# Fitting an antibody to a mixed surface on a PTS system IIB component

How can one binder meet a surface that is greasy in one place and charged in the next? Our target, a Gat-family PTS system IIB component from Anaerolineae, poses this problem. A short loop runs into a helix bearing threonines, valine and methionines, then arginine and glutamates, with a histidine and a phenylalanine nearby. Covering such a site means displacing water from nonpolar groups while finding partners for polar ones.

Every structure and binding effect described here is computed, and none has been measured.

Target sequence: MKAISRKVIRVLGVCGAGTVTSTMLAMRVEEVLEEEGIRCRIDEIRPTQVHSTLDTAPVDLIITSSPIPDVEKITVPVINGHPLLSGFGEAETIEEIRKTALKIIADYEAKQK

Starting antibody Fv: VH: EVQLLESGGDLIQPGGSLRLSCAASGVTVSKSAMSWVRQAPGKGLEWVSIIVRKGRTHYADSVKGRFTISRDNSKNTLYLQMHSLRAEDTAVYYCARFEPGPNKDVWGKGTTVTVSS VL: DIVMTQSPSFLSASVGDRVTITCRASQGIEYAVAWYQQKPGKAPKLLIQAASLLQSGVPSRFSGSGSGTEFTLTISSLQPEDFATYYCQQLLNFPITFGQGTKVEIK

Here is the predicted structure of the unmutated complex.
Amino acid sequence: MKAISRKVIRVLGVCGAGTVTSTMLAMRVEEVLEEEGIRCRIDEIRPTQVHSTLDTAPVDLIITSSPIPDVEKITVPVINGHPLLSGFGEAETIEEIRKTALKIIADYEAKQK
Amino acid sequence: EVQLLESGGDLIQPGGSLRLSCAASGVTVSKSAMSWVRQAPGKGLEWVSIIVRKGRTHYADSVKGRFTISRDNSKNTLYLQMHSLRAEDTAVYYCARFEPGPNKDVWGKGTTVTVSS
Amino acid sequence: DIVMTQSPSFLSASVGDRVTITCRASQGIEYAVAWYQQKPGKAPKLLIQAASLLQSGVPSRFSGSGSGTEFTLTISSLQPEDFATYYCQQLLNFPITFGQGTKVEIK
């Protein structure tokens, strides 16, 4: 499948529960974005590392299966990814990820002009 | 229709090597979390190894350093390379897709490895 | 490693019985448990994911519950096709581990 943009979306996959759940969350997000032709890089991090990571690295999107401290202070999109692991509400979550990622790409492409 | 078909199981002496294959159709091995799970005669299930989309691998402690999971994306095939085989490696080896979500569970029929004592 | 311990190891029951199988994790694993059914000579079949999510095509007499360290699989009214071995599996941390299995036999 051809990528729809040169932009590589930087994603934080946030899971505090375990190494299997963290891996599966990241893999499911990659699958959703790839089906849309969206290039991404996903970094797996703990909830307590989110704010320090945002201070030191570019991040476009956060997908989380765990509560993030002070989430209301985060200015990039944060999507609840738990449905990708549980299956409940999976379709709605996939659509939210798709719409959000497409908007990120559209905003990026507009700025390149 | 999704199918996984294992092959390469054989009778082999301790210390020997063997490579198992898992041919897939209806599922793309390179885009899936693929695992090997084994079951010794009359015993329970034991997870052996997994390879995920980006190629990271994980192994059970009992096989680390002896077994290598890999894939060939052009053939849509998963492999398990086994070295330094022991009697306790005797089992039916299943290839499986391990992913969360409904209808993501797919297993092959298994291939039998027998390590003579 | 997270050890999953099932009880009982064997269960003898009649058609129509309510059957409960317990799985205990050696540490908290939240809801990261799956349950499998296996019949002789066959590959395992996923019944329940995430402790309680029933898989498509699995009869509603199967249900799962629990969180933390204790989980149960319940068959509300045992049917002839339910005589099999059942396994729990933790999906929280690598290495992935299974319980030792519970064989359900017809009385």
């Amino acid at each position: 499948m051809k990528a729809i943009s040169r932009k590589v979306i930087r994603v934080l996959g946030v899971c505090g529960a375990g190494t299997v759940t963290s891996t599966m969350l990241a893999m499911r997000v990659e699958e959703v974005l790839e089906e849309e032709g969206i290039r991404c890089r996903i970094d797996e991090i703990r909830p307590t590392q989110v704010h320090s990571t945002l201070d030191t690295a570019p991040v476009d999107l956060i997908i989380t299966s765990s509560p993030i401290p002070d989430v209301e202070k985060i200015t990039v999109p944060v999507i609840n990814g738990h449905p990708l692991l549980s299956g409940f509400g999976e379709a709605e979550t996939i659509e939210e990820i798709r719409k959000t990622a497409l908007k990120i790409i559209a905003d990026y492409e507009a700025k390149q002009k | 229709e999704v199918q996984l078909l294992e092959s390469g199981g054989d009778l082999i002496q301790p210390g020997g090597s063997l490579r198992l294959s898992c041919a897939a159709s209806g599922v793309t091995v390179s885009k899936s979390a693929m695992s090997w799970v084994r079951q010794a005669p009359g015993k329970g299930l034991e997870w052996v190894s997994i390879i995920v989309r980006k190629g990271r691998t994980h192994y059970a402690d009992s096989v680390k350093g002896r077994f290598t999971i890999s894939r060939d994306n052009s053939k849509n095939t998963l492999y398990l390379q086994m070295h330094s085989l022991r009697a306790e490696d005797t089992a039916v080896y299943y290839c499986a897709r391990f992913e969360p979500g409904p209808n993501k569970d797919v297993w092959g029929k298994g291939t039998t490895v027998t390590v003579s004592s | 490693d997270i050890v999953m311990t099932q009880s009982p190891s064997f269960l003898s029951a009649s058609v129509g019985d309510r059957v409960t199988i317990t799985c205990r994790a050696s540490q908290g694993i939240e809801y990261a448990v799956a349950w499998y059914q296996q019949k002789p000579g066959k590959a395992p079949k996923l019944l329940i994911q995430a402790a309680s999510l029933l898989q498509s095509g699995v009869p509603s007499r199967f249900s799962g519950s629990g969180s933390g360290t204790e989980f149960t699989l319940t068959i509300s009214s045992l049917q002839p096709e339910d005589f099999a071995t059942y396994y729990c599996q933790q999906l929280l941390n690598f290495p992935i581990t299974f319980g030792q299995g519970t064989k359900v036999e017809i009385k």

Numbering is sequential along each chain. Binder residues are marked VH or VL, and unmarked residues belong to the target. Initially, VH faces the helix around Met27 and the glutamates, while VL CDR3 lies along Ala17 to Val20. Each design is made from the incumbent, the best design so far, and compared with it.

## 1. VL E30F

The mutation VL E30F is predicted to be tolerated, with no clear gain. The CDR1 glutamate only grazes Ala17, whereas phenylalanine rests against it. Alanine offers little surface to bury, which may explain why the closer contact adds so little. The starting design remains the incumbent.

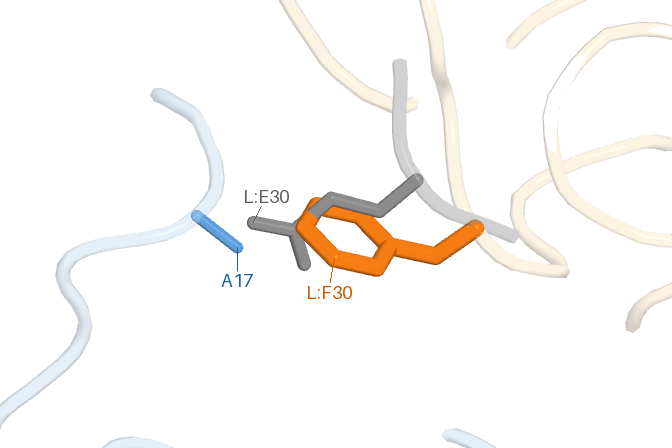
VL E30F beside Ala17, with the old side chain gray, the new one orange and target residues blue, as in all close-ups. Only one of the repeated predictions is pictured each time, with dashes for its possible hydrogen bonds; the text goes by what most predictions agree on, which may be fewer bonds.

## 2. VH R56G/F98N

With VH R56G/F98N, predicted binding is about the same. Glycine gives up the salt bridge from VH Arg56 to Glu44, and VH position 98 only brushes Met24 with either residue. The salt bridge seems dispensable, perhaps because water competes well for both charges, although the mutations could offset each other. Neither is kept.

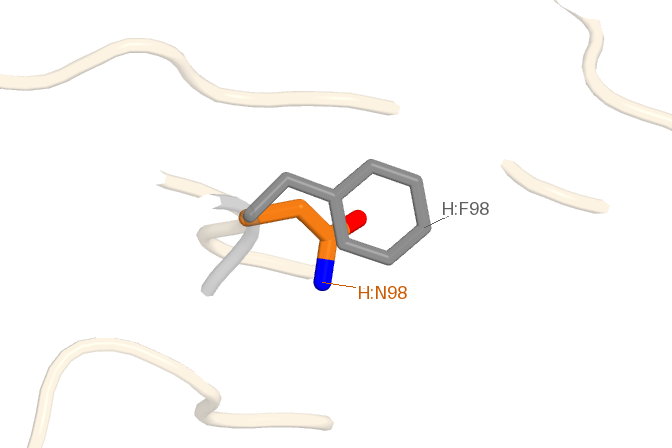
VH F98N, with no target residue near enough to draw.

## 3. VH R53H

VH R53H is predicted to be tolerated, leaving the incumbent in place. The CDR2 arginine lies against Met27 and Glu31 and forms a salt bridge with Glu34. Histidine keeps the Met27 contact and instead touches and hydrogen-bonds to Glu30. With several glutamates in reach, one polar interaction can apparently replace another.

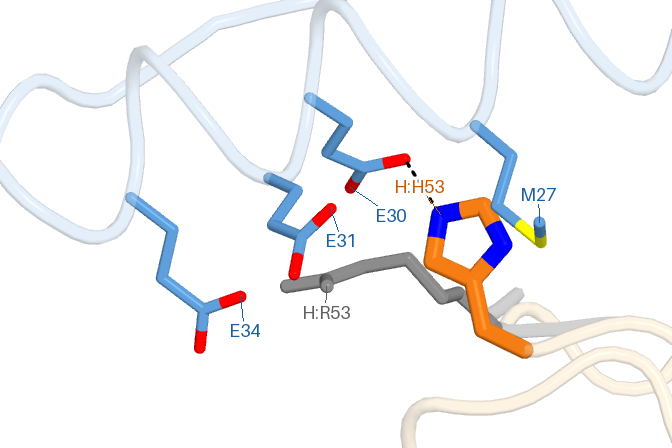
VH R53H with Met27, Glu30, Glu31 and Glu34.

## 4. VL L91D

VL L91D is predicted to destabilize the complex severely and is discarded. The CDR3 leucine sits against Val20, but the aspartate variant cannot be placed reliably on the target. A likely cause is the cost of stripping water from a carboxylate beside a nonpolar side chain that offers nothing in return.

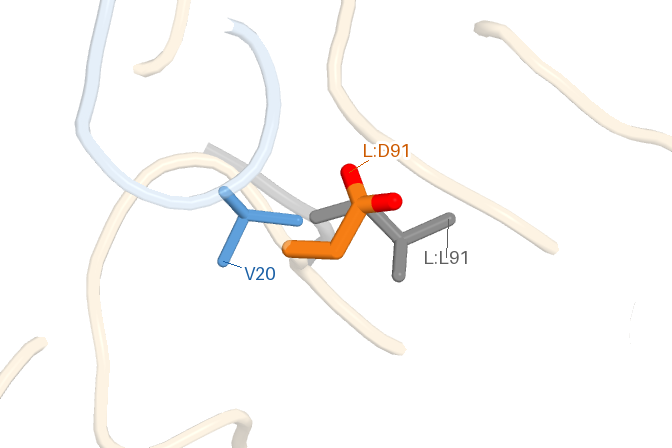
VL L91D near Val20, with the variant overlaid on the earlier design's pose.

## 5. VL L91Q

Predicted binding is essentially unchanged by VL L91Q, which is not adopted. Glutamine makes only glancing contact with Val20 and Thr21, so the leucine's closer fit appears unnecessary. Since a neutral polar residue is accepted, the aspartate's charge is a more plausible culprit than the loss of hydrophobic contact.

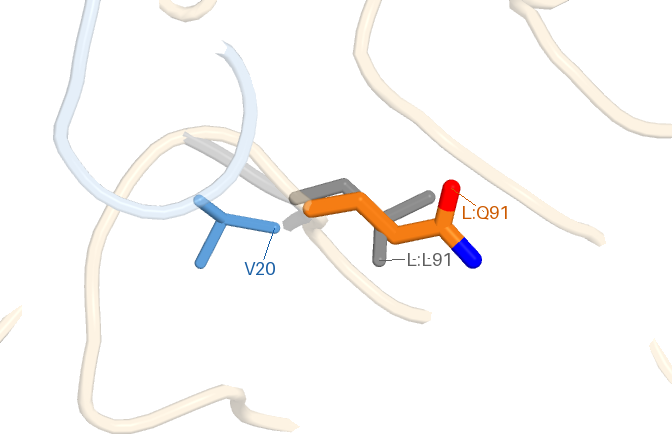
VL L91Q beside Val20.

## 6. VL N93Y

The VL N93Y design is a poorer predicted binder and is set aside. Asparagine hydrogen-bonds to Thr19, engaging both its side chain and its backbone. Tyrosine lies against Ala17 and Gly18 instead, and neighboring VL Leu92 loses its Ala17 contact. The ring seems to crowd this loop without making up for the lost polar fit.

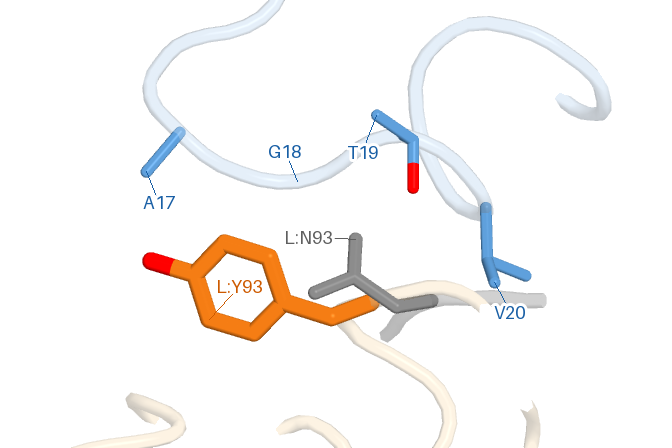
VL N93Y with Ala17, Gly18, Thr19 and Val20.

## 7. VH K104R

VH K104R is predicted to be advantageous, and this design becomes the incumbent. Both lysine and arginine form a salt bridge with Glu31 while sitting near the like charge of Arg28, so the contacts do not explain the gain. Arginine's flat, delocalized guanidinium may pair better with the carboxylate or better tolerate a neighboring arginine.

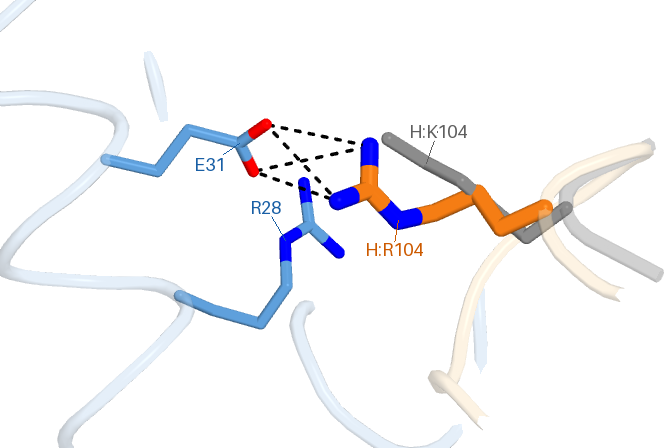
VH K104R with Arg28 and Glu31.

## 8. VL L92P/F94P

The pair VL L92P/F94P is predicted to be highly damaging and is dropped. In the incumbent, VL Leu92 covers Ala17 and Gly18 and makes main-chain hydrogen bonds with the backbone of Thr19 and Val20. VL Phe94 lies against Thr19 and Val20, its backbone also bonding to Thr19. The variant has no dependable binding arrangement. Proline lacks an amide hydrogen and restricts the chain, so either mutation could disrupt this pairing.

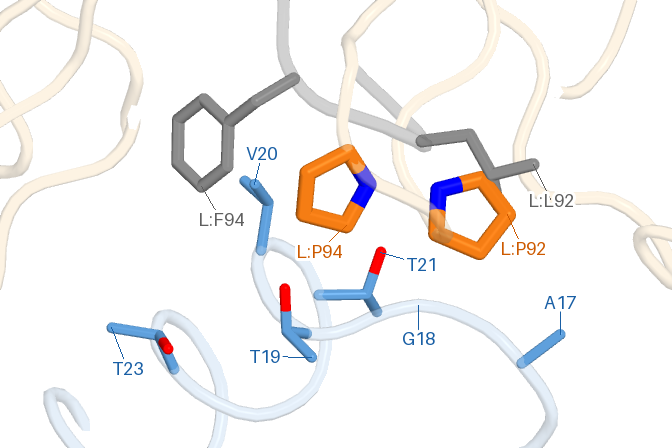
VL L92P/F94P with Ala17 to Thr21 and Thr23.

## 9. VH K54N and VL L53F

Together, VH K54N and VL L53F are predicted to be tolerated, and the incumbent stands. VH Lys54 forms a salt bridge with Glu30 and a hydrogen bond to the Ile42 backbone, while asparagine finds no lasting partner. VL Phe53 meets Gly87 and Phe88 just as leucine does, and VL Leu92 slips off Ala17. Another salt bridge looks expendable, unless the larger ring compensates.

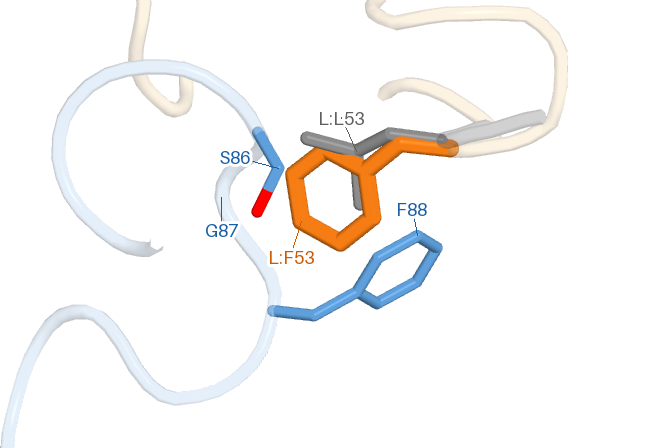
VL L53F with Ser86, Gly87 and Phe88.

## 10. VH F98N and VL L92F

Combining VH F98N with VL L92F is predicted to stabilize the complex, and both mutations enter the new incumbent alongside VH K104R. VH position 98 still only skims Met24. VL Phe92 retains the contacts with Ala17 and Gly18 and the backbone pairing with Thr19 and Val20, while VL Leu91 leaves Val20. A flat ring may cover the alanine and glycine more fully, but the contacts reveal no clear cause, and neither mutation can be credited alone.

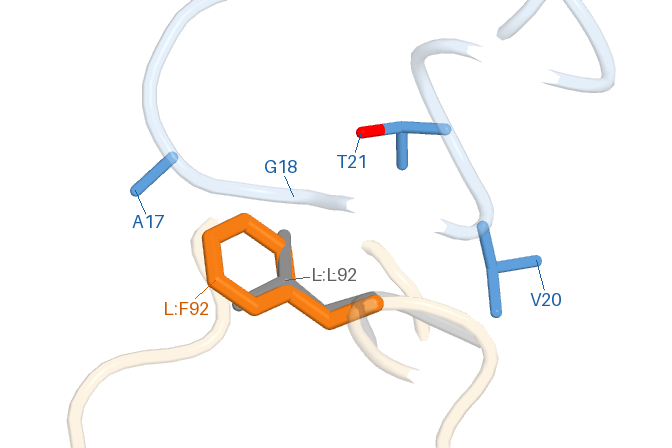
VL L92F with Ala17, Gly18, Val20 and Thr21.

## 11. VH I50Y and VL F94N

VH I50Y with VL F94N gives a poorer predicted binder, so neither is retained. VH position 50 exchanges a faint contact with Met24 for faint ones with Val20 and Thr23, and VH Pro100 gains contact with Arg28. VL Asn94 keeps the backbone bond to Thr19 and adds a side-chain bond, but gives up the ring's cover over Thr19 and Val20. That cover may be worth more than a hydrogen bond, though the tyrosine could also be responsible.

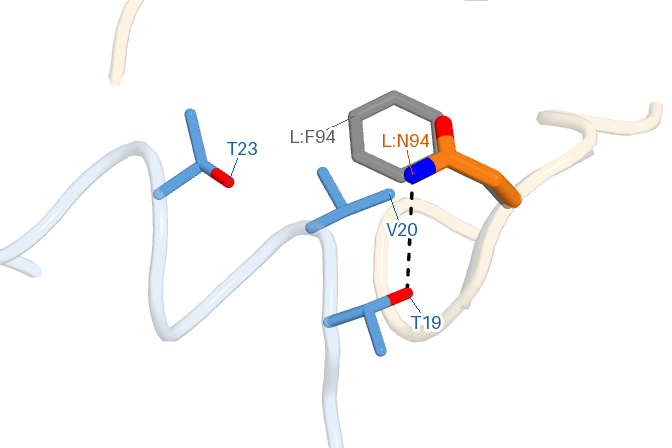
VL F94N with Thr19, Val20 and Thr23.

## 12. VH S32Y/R53H

VH S32Y/R53H is predicted to be damaging and is not carried forward. VH Tyr32 merely grazes Met27 and Glu31. VH His53 again meets Met27 and hydrogen-bonds to Glu30, replacing arginine's salt bridges with Glu30 and Glu34. Elsewhere, VH Ala33 loses contact with Met24, and VH Arg104 with Arg28. Because histidine was tolerated in design 3, the tyrosine's bulk is suspect, but the incumbent has also changed since then.

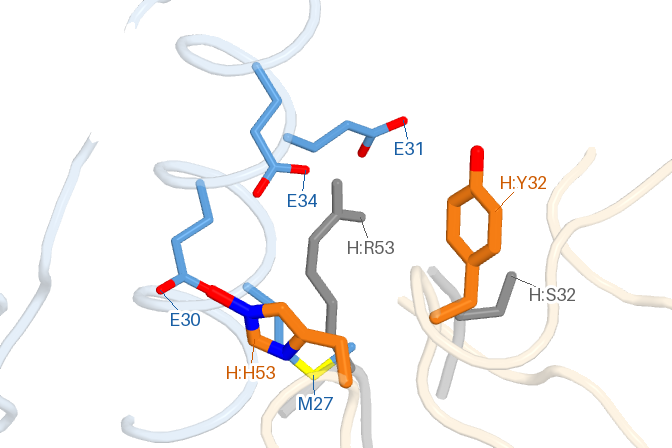
VH S32Y/R53H with Met27, Glu30, Glu31 and Glu34.

## 13. VL Y31H/F94E

A large predicted destabilization follows VL Y31H/F94E, and the incumbent is retained. VL Tyr31 normally hydrogen-bonds to His82 and rests against it and Ser86, while VL Phe94 covers Thr19 and Val20. The variant's position on the target is too uncertain to assign contacts. A carboxylate near Val20 recalls design 4, although shortening the tyrosine to histidine may contribute too.

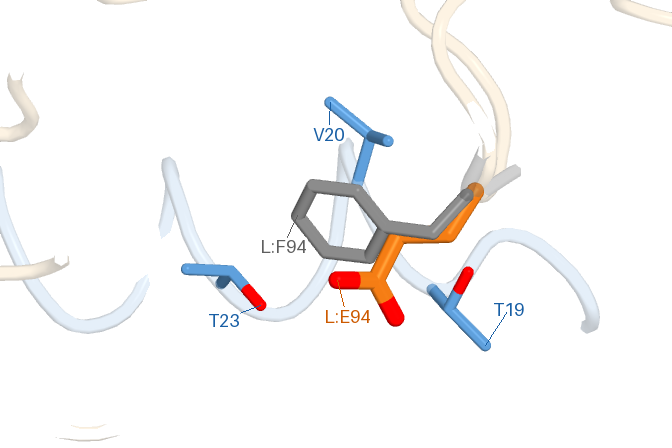
VL F94E near Thr19, Val20 and Thr23, with the variant overlaid on the earlier design's pose.

## 14. VL L53I/F92L

VL L53I/F92L is predicted to destabilize the complex and is passed over. The beta-branched VL Ile53 only brushes Ser86 and Phe88, where leucine sits firmly against Phe88. Restoring VL Leu92 preserves the backbone pairing and the Gly18 contact but loses Ala17, and VL Tyr31 loses Ser86. This fits a preference for phenylalanine at VL position 92 without isolating it.

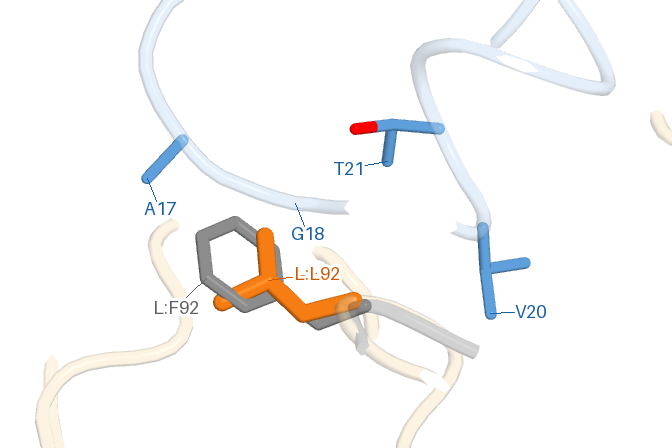
VL F92L with Ala17, Gly18, Val20 and Thr21.

## 15. VL N93W

The mutation VL N93W yields a poorer predicted binder, and asparagine stays. Like tyrosine in design 6, tryptophan trades the hydrogen bonds to Thr19 for contact with Ala17 and Gly18. The agreement between these single mutations suggests that a bulky ring is a poor substitute for the small amide.

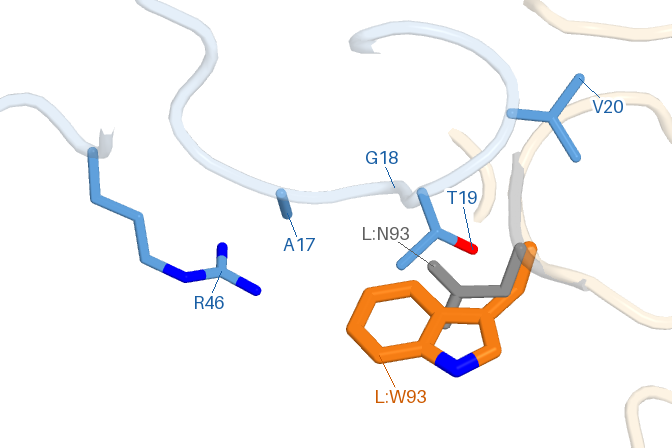
VL N93W with Ala17 to Val20 and Arg46.

## 16. VH P100L and VL N93Q

The combination of VH P100L and VL N93Q is predicted to be tolerated but does not displace the incumbent. VH Leu100 keeps proline's contacts with Met24 and Leu85 and adds Thr21, losing a backbone hydrogen bond to Arg28. VL Gln93 bonds to the Ala17 backbone instead of Thr19.

The effects spread. VH Lys31 gains a salt bridge with Glu34, VH Lys54 bonds to the Ile42 backbone and VH Glu99 reaches Met24. Meanwhile VL Tyr31 loses its hydrogen bond to His82, and VL Ile96 leaves Val20. Losing the Thr19 bonds at VL position 93 is thus not always costly, perhaps because this amide finds another partner or other gains compensate.

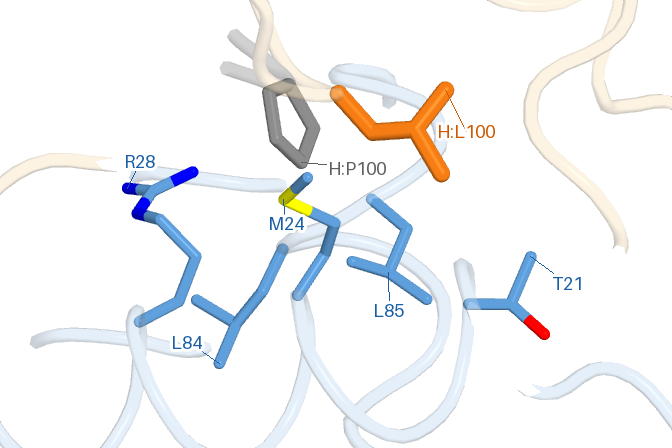
VH P100L with Thr21, Met24, Arg28, Leu84 and Leu85.

## 17. VH A33Y and VL N93W

VH A33Y with VL N93W is predicted to be severely damaging and is discarded. No trustworthy complex emerges to compare with the incumbent, where VH Ala33 fits against Met24 and Met27 and VL Asn93 bonds to Thr19. The tryptophan alone was less harmful in design 15, so tyrosine appears to add to the damage, probably because the methionines leave it too little room.

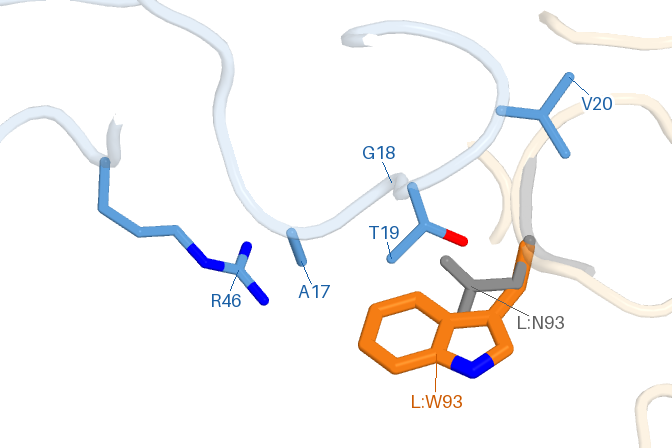
VL N93W with Ala17, Gly18, Thr19, Val20 and Arg46.

## What this target wants

The best design overall is design 10, carrying VH F98N/K104R and VL L92F. It is a much better predicted binder than the starting antibody, with an interface modelled at moderate confidence.

Final sequence: VH: EVQLLESGGDLIQPGGSLRLSCAASGVTVSKSAMSWVRQAPGKGLEWVSIIVRKGRTHYADSVKGRFTISRDNSKNTLYLQMHSLRAEDTAVYYCARNEPGPNRDVWGKGTTVTVSS VL: DIVMTQSPSFLSASVGDRVTITCRASQGIEYAVAWYQQKPGKAPKLLIQAASLLQSGVPSRFSGSGSGTEFTLTISSLQPEDFATYYCQQLFNFPITFGQGTKVEIK

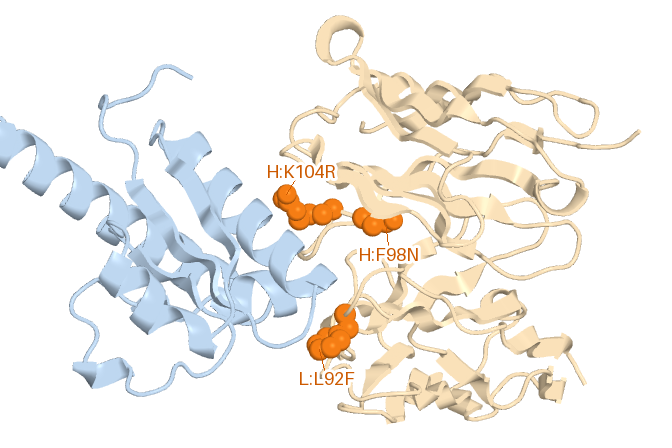
The whole final complex, with the target pale blue, the binder pale orange and side chains that differ from the start as orange spheres.

The predictions favor a VL CDR3 that pairs its backbone with Thr19 and Val20. They favor a small amide at VL position 93, flanked by phenylalanines at 92 and 94 that cover Ala17 to Val20, although the evidence for those rings comes from paired mutations. VL Tyr31 at His82 and VL Leu53 at Phe88 extend the interface, and VL position 53 also appears to accept phenylalanine.

Along the helix, the predictions favor a small residue at VH position 33 against the methionines and arginine at VH position 104 beside Glu31. VH Arg53 suits the glutamate cluster, while the salt bridges from VH Lys54 and VH Arg56 appear optional.

The changes to avoid, on these predictions, are acidic residues near Val20, prolines in the paired stretch of VL CDR3, and large rings at VL position 93 or VH position 33.